Design review: a minibinder against an AbiEii/AbiGii family toxin

The starting design is a 78-residue minibinder that sets three helices and a loop against a bacterial protein of the nucleotidyl transferase AbiEii/AbiGii toxin family.

Target sequence: MLVMTADDMFAHKLTALYERFGKTNRDIYDVWFFLKNRFPINKAIVEQRSGMDFNDFAERCIQRLETVNNRKILDGIGDLLTASQRDWAKVNLRDETIALLKLRL

Starting design: MQKEELKKFAAKLAKEVKKESEDEQVQHAGITLYFMFSDDEDYEEGIAMFEFFAEEIASQSPKAKKIAEKIYKKIKEN

Binder helix 1 rests on target L80 to T82. Helix 2 runs along target R26, Y29, D30 and F33, and helix 3 covers a largely hydrophobic patch that includes target M4, M9 and F39. Between helices 2 and 3, an acidic loop forms salt bridges with target K13, R20 and R26. All structures, and every judgment of a mutation's effect on binding, are computed rather than measured.

1. Carrying A48I and E51G, the binder is predicted to bind worse than the starting design. On helix 3, A48 touches target M4, while isoleucine also reaches target L2 and M9, and binder E45 loses its contact with target M4. G51 gives up a faint contact with target V3. Crowding at 48 or a helix loosened by glycine could be responsible.

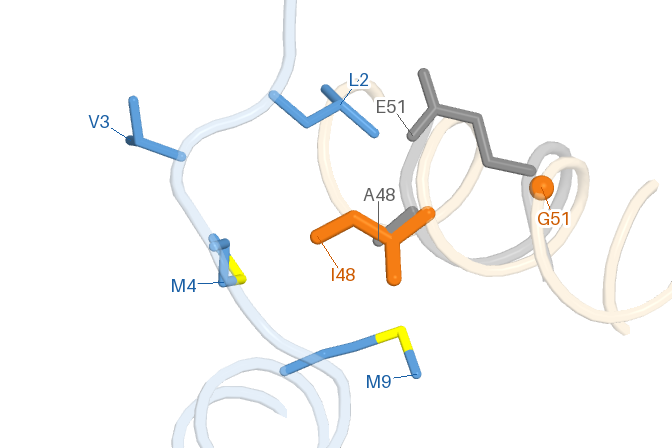
A48I and E51G near target L2, V3, M4 and M9, with old side chains gray, new ones orange and target residues blue. Here and below, any dashes link polar atoms that lie close in one sampled model; the text follows the consensus of the predictions, so the two can differ.

2. With the starting design as the baseline, A48D lowers predicted affinity. Aspartate lies against target M9 instead of M4, and binder M36 and E45 lose contact with target D30 and K13, respectively. A charge is probably costly among these methionines.

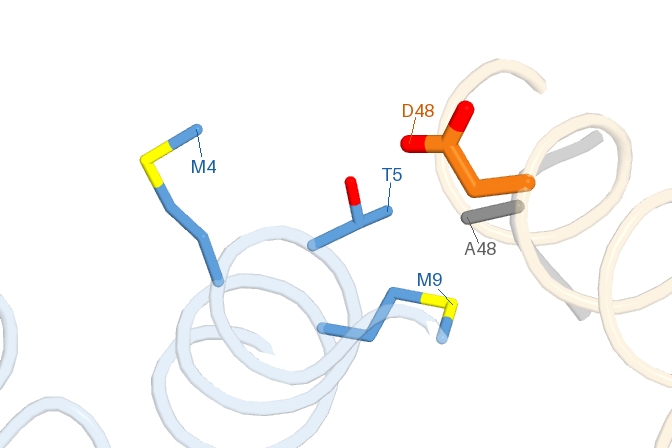
A48D beside target M4, T5 and M9.

3. For H28Y, predicted affinity is diminished versus the starting design. H28, on helix 2, hydrogen bonds to target Y29 and nestles against target W32, F33 and Q85. The mutant cannot be placed reliably, so it is only an inference that the larger ring does not fit.

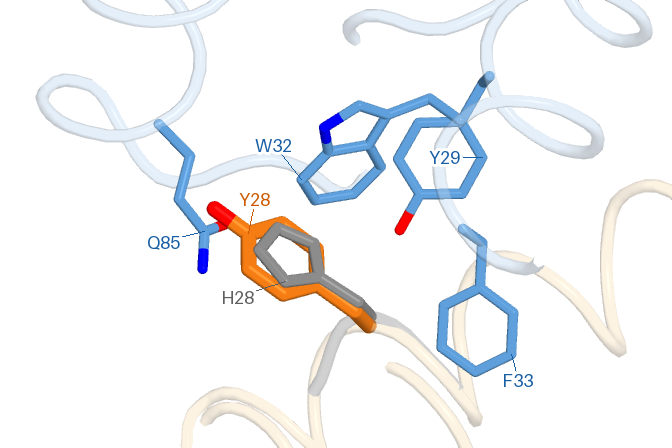
H28Y with target Y29, W32, F33 and Q85.

4. The design with H28Y and E45S, modelled against the target, shows a large loss in affinity. Its bound arrangement is uncertain. It fares worse than H28Y alone, suggesting that serine is too short to replace E45, which stretches from helix 3 across target M4, M9, H12 and K13.

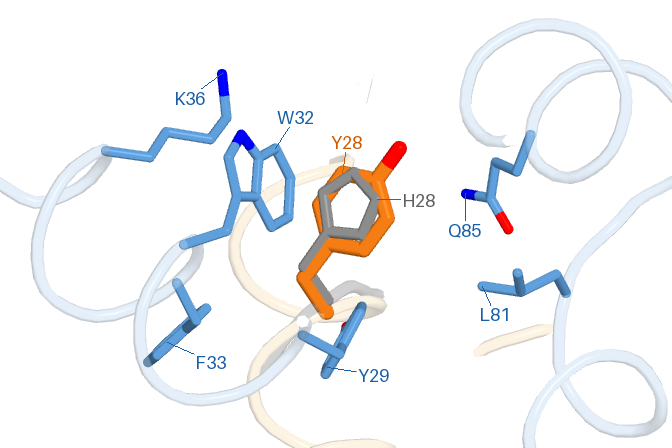
H28Y among target Y29, W32, F33, K36, L81 and Q85.

5. Carrying M36T and E51M, the binder is expected to bind worse than the starting design. M36, on helix 2, lies against target D30 and F34, whereas the shorter threonine hydrogen bonds to target K13. M51 sits more firmly on target V3, but binder E45 loses target M9 and K13. The lost packing may outweigh the gains, though neither mutation is isolated.

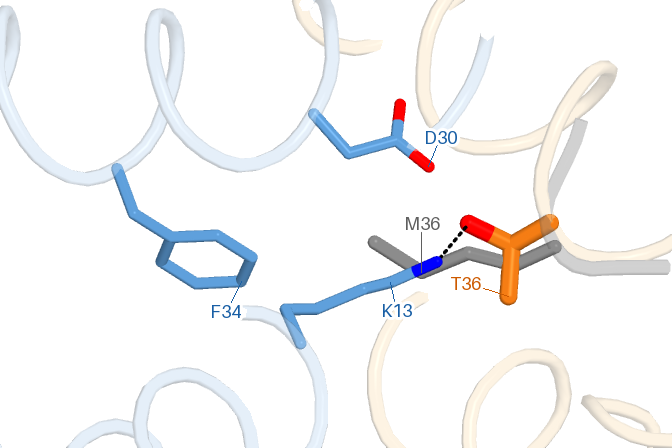
M36T near target K13, D30 and F34.

6. Relative to the starting design, E45D lowers computed affinity. Aspartate hydrogen bonds to target H12 but no longer reaches target M4, M9 or K13. Since the charge is unchanged, glutamate's extra length appears to be what matters.

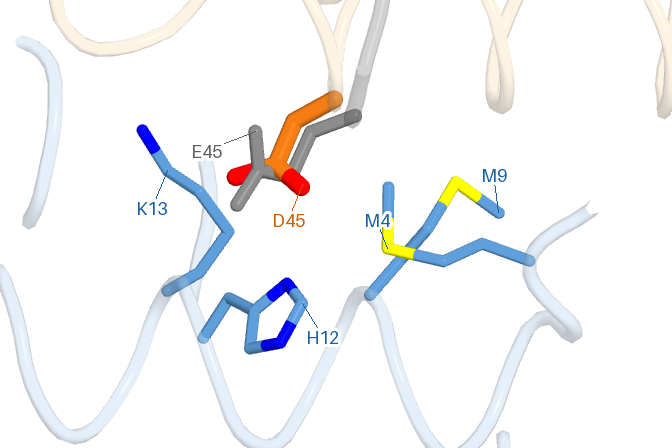
E45D with target M4, M9, H12 and K13.

7. For K18E with F53V, predicted affinity falls below that of the starting design. K18, on helix 1, donates a hydrogen bond to the backbone of target L81; glutamate cannot, and only grazes that region. On helix 3, valine loses the aromatic contacts of F53 with target F33 and F39. Either loss could explain the result.

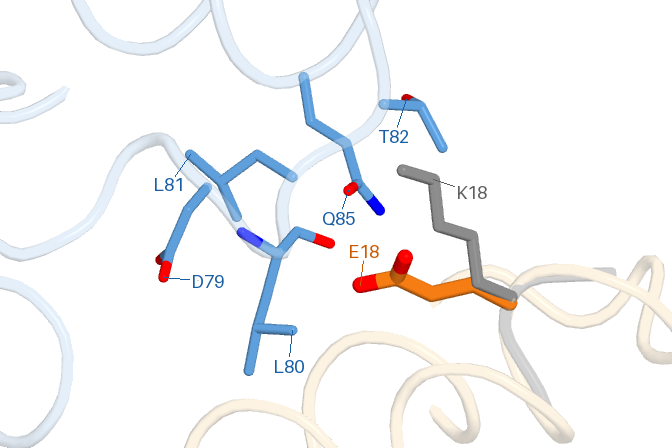
K18E beside target D79 to T82 and Q85.

8. The E44L design, modelled against the target, shows essentially no change in affinity. Both side chains merely brush target M4 from helix 3, so this position seems peripheral. The mutation is not kept.

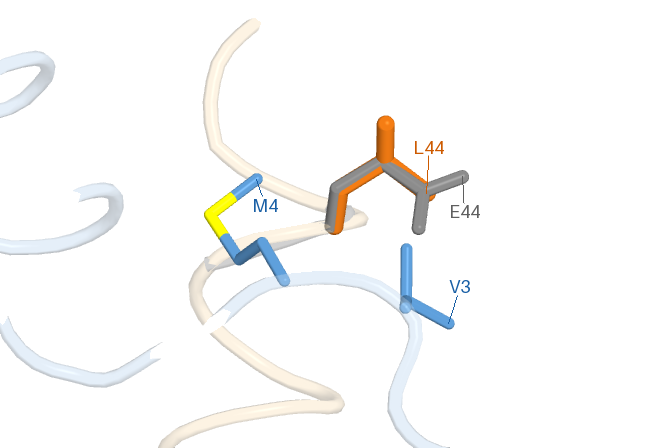
E44L near target V3 and M4.

9. Carrying A14L and I31P, the binder is predicted to bind far worse than the starting design. A14, on helix 1, and I31, on helix 2, both touch target L80, and I31 also meets target Y29. No dependable model of the complex emerges. Proline probably disrupts helix 2, and leucine may crowd the space alanine occupies.

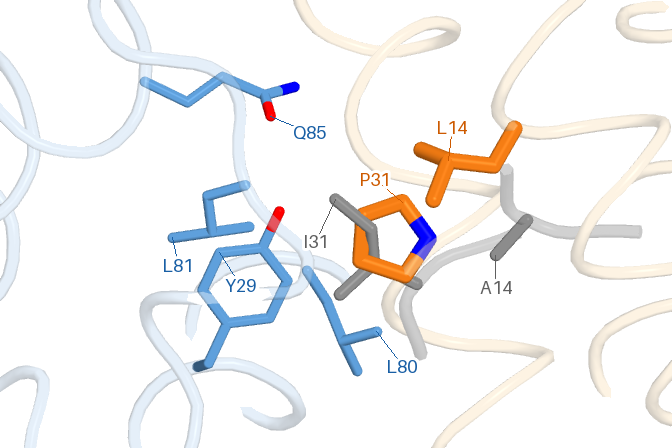
I31P and A14L with target Y29, L80, L81 and Q85.

10. With the starting design as the baseline, Q27A plus F35I lowers predicted affinity. Both lie on helix 2. Alanine forfeits the hydrogen bond to target Q85, and binder H28 loses that neighbor too. Isoleucine keeps the contacts of F35 with target R26, Y29 and I77 and adds target D30. This points toward Q27A without proving it responsible.

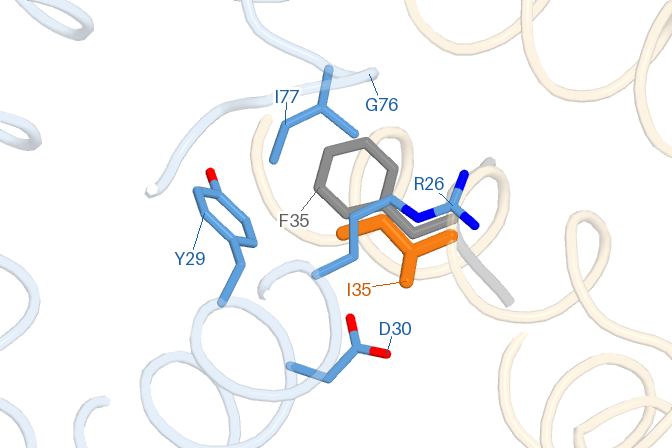
F35I among target R26, Y29, D30, G76 and I77.

11. For E41K, computed affinity is diminished versus the starting design. The loop glutamate forms a salt bridge with target R20, which lysine hardly contacts. Replacing an attraction with a like charge is the likely cost.

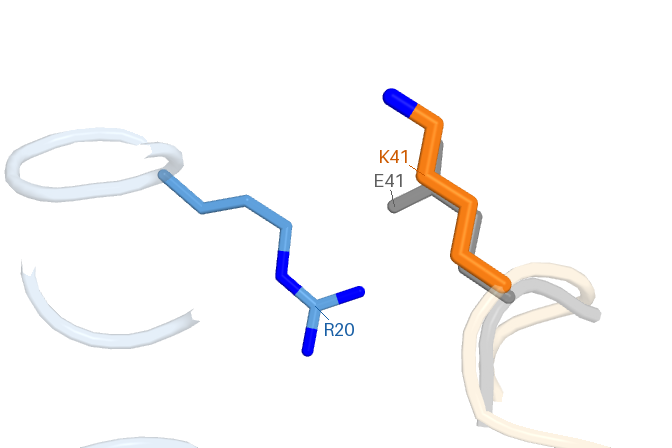
E41K beside target R20.

12. The F35N design, modelled against the target, shows a gain in affinity. Asparagine gives up the ring's contacts with target Y29 and I77, stays against target R26 and hydrogen bonds to target D30. Binder Y34 now touches target I77, and binder K18 adds a hydrogen bond to the backbone of target D79. An amide plausibly suits the charged surroundings of position 35 better than a hydrophobic group. F35N is carried forward in the new best design so far.

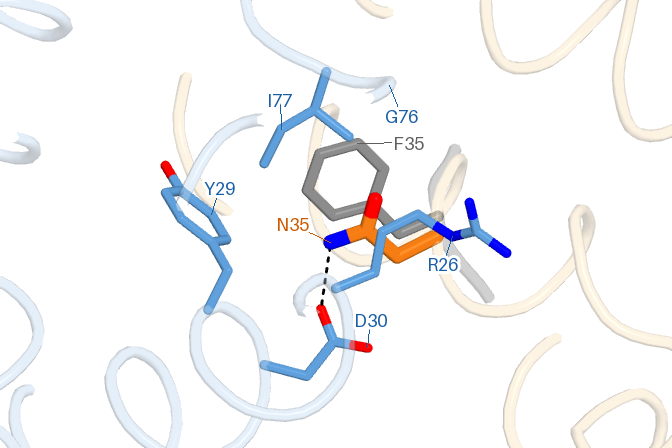
F35N among target R26, Y29, D30, G76 and I77.

13. Carrying Q27E and F52V, the binder is predicted to bind far worse than the best design so far. Q27 hydrogen bonds to target Q85, and F52, on helix 3, leans on target F39. Added charge or lost aromatic bulk could hurt, but the mutant's placement is too uncertain to tell.

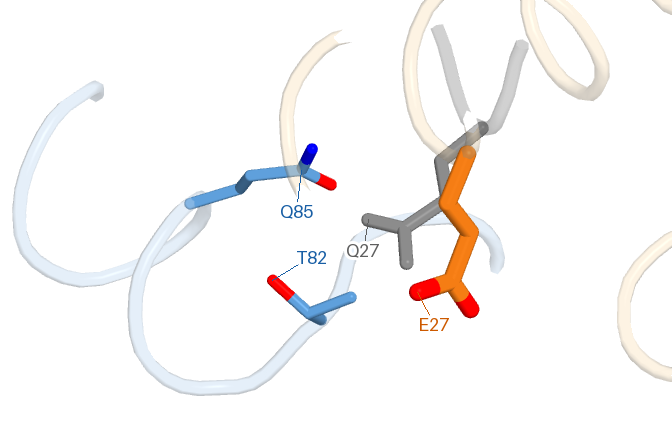
Q27E near target T82 and Q85.

14. Against the best design so far, Q25F keeps predicted affinity near baseline. On helix 2, phenylalanine trades a hydrogen bond to target N37 for added packing against target F33, perhaps an even exchange. Binder F52 also shifts from target F39 to target T5 and M9. Q25F is not kept.

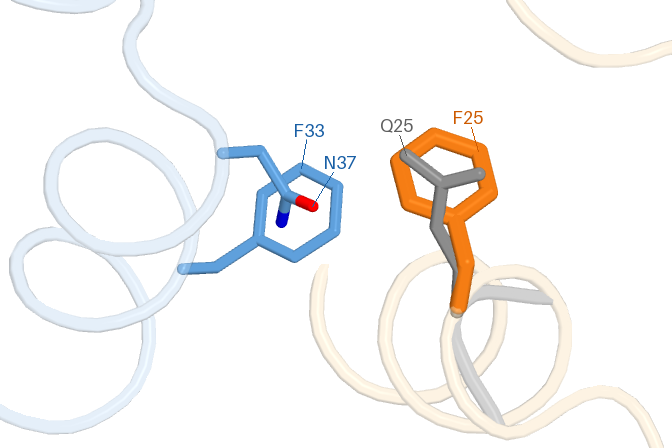
Q25F with target F33 and N37.

15. For K18Y with N35S, predicted affinity is diminished versus the best design so far. Tyrosine loses the backbone hydrogen bonds to target D79 and L81 and bonds to target Q85, while binder Q27 loses its own bond there. Serine still hydrogen bonds to target D30, so K18Y looks the likelier cause, although N35S may contribute.

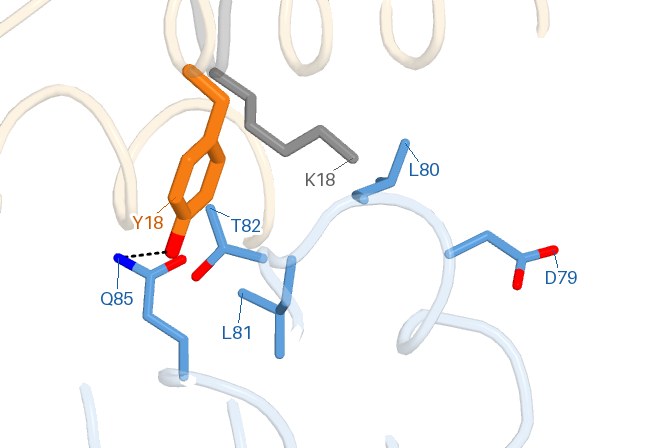
K18Y beside target D79 to T82 and Q85.

16. A48D, now modelled on the F35N design, shows a loss in affinity. Aspartate keeps alanine's contact with target M4 and adds target V3 and M9, while binder M49 loses target M9. As in design 2, a carboxylate seems ill suited to this nonpolar patch, even when it touches more of it.

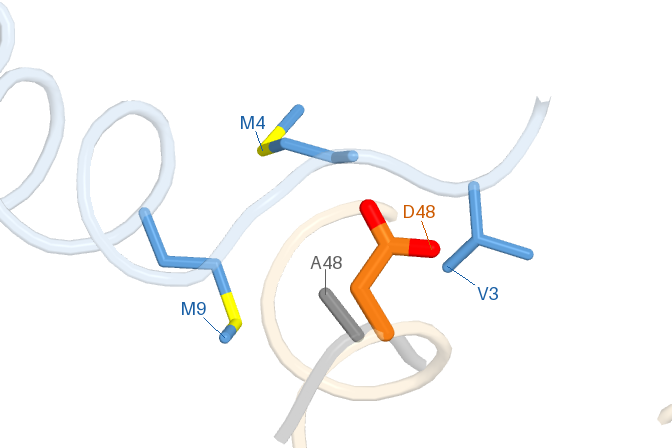
A48D near target V3, M4 and M9.

17. Carrying T32V and D39E, the binder is predicted to bind better than the best design so far. On helix 2, valine keeps threonine's contacts with target Y29, D30 and F33, with a methyl replacing the hydroxyl, which may suit the aromatic rings. In the loop, the longer glutamate still touches target R20 but moves its salt bridge from there to target R26. Binder M49 also gains target F34. Both mutations are kept, and their contributions cannot be separated.

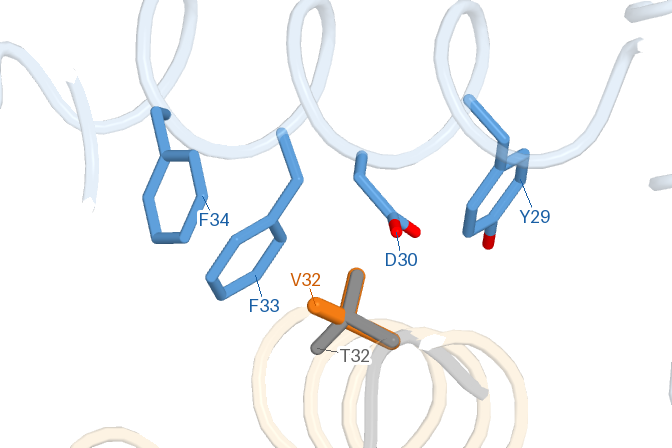
T32V with target Y29, D30, F33 and F34.

The best design overall carries T32V, F35N and D39E. It is predicted to bind far better than the starting design, and its interface is modelled with confidence.

Final design: MQKEELKKFAAKLAKEVKKESEDEQVQHAGIVLYNMFSEDEDYEEGIAMFEFFAEEIASQSPKAKKIAEKIYKKIKEN

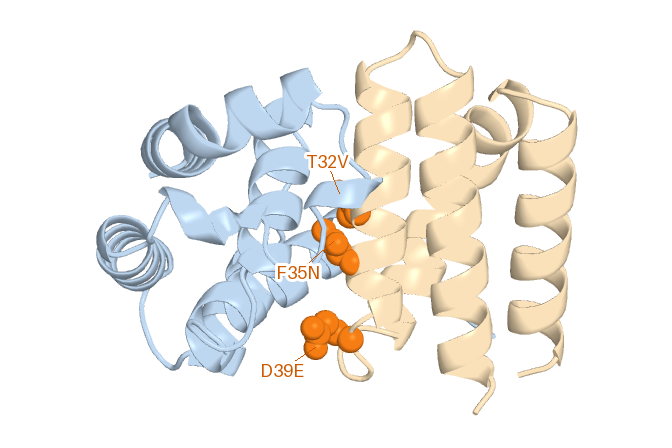
The final complex, with the target pale blue, the binder pale orange and side chains that differ from the start as orange spheres.

The predictions favor a binder whose helix 2 combines compact hydrophobic side chains with well-placed hydrogen bonds: histidine at 28 for target Y29, isoleucine at 31 and valine at 32 against the aromatic surface, and asparagine at 35 for target D30. In the loop they favor acids facing target K13, R20 and R26, including glutamates at 39 and 41. On helix 3 they favor glutamate's reach at 45 and a small, uncharged residue at 48. Lysine at 18, glutamine at 27, methionine at 36 and phenylalanines at 52 and 53 also look worth keeping, though here, as at 31, 32 and 39, the evidence comes from paired mutations. Positions 25 and 44 each tolerate the hydrophobic replacement tried. The predictions argue against tyrosine at 28, a positive charge at 41, a shorter side chain at 45, aspartate at 48 and, probably, proline within helix 2.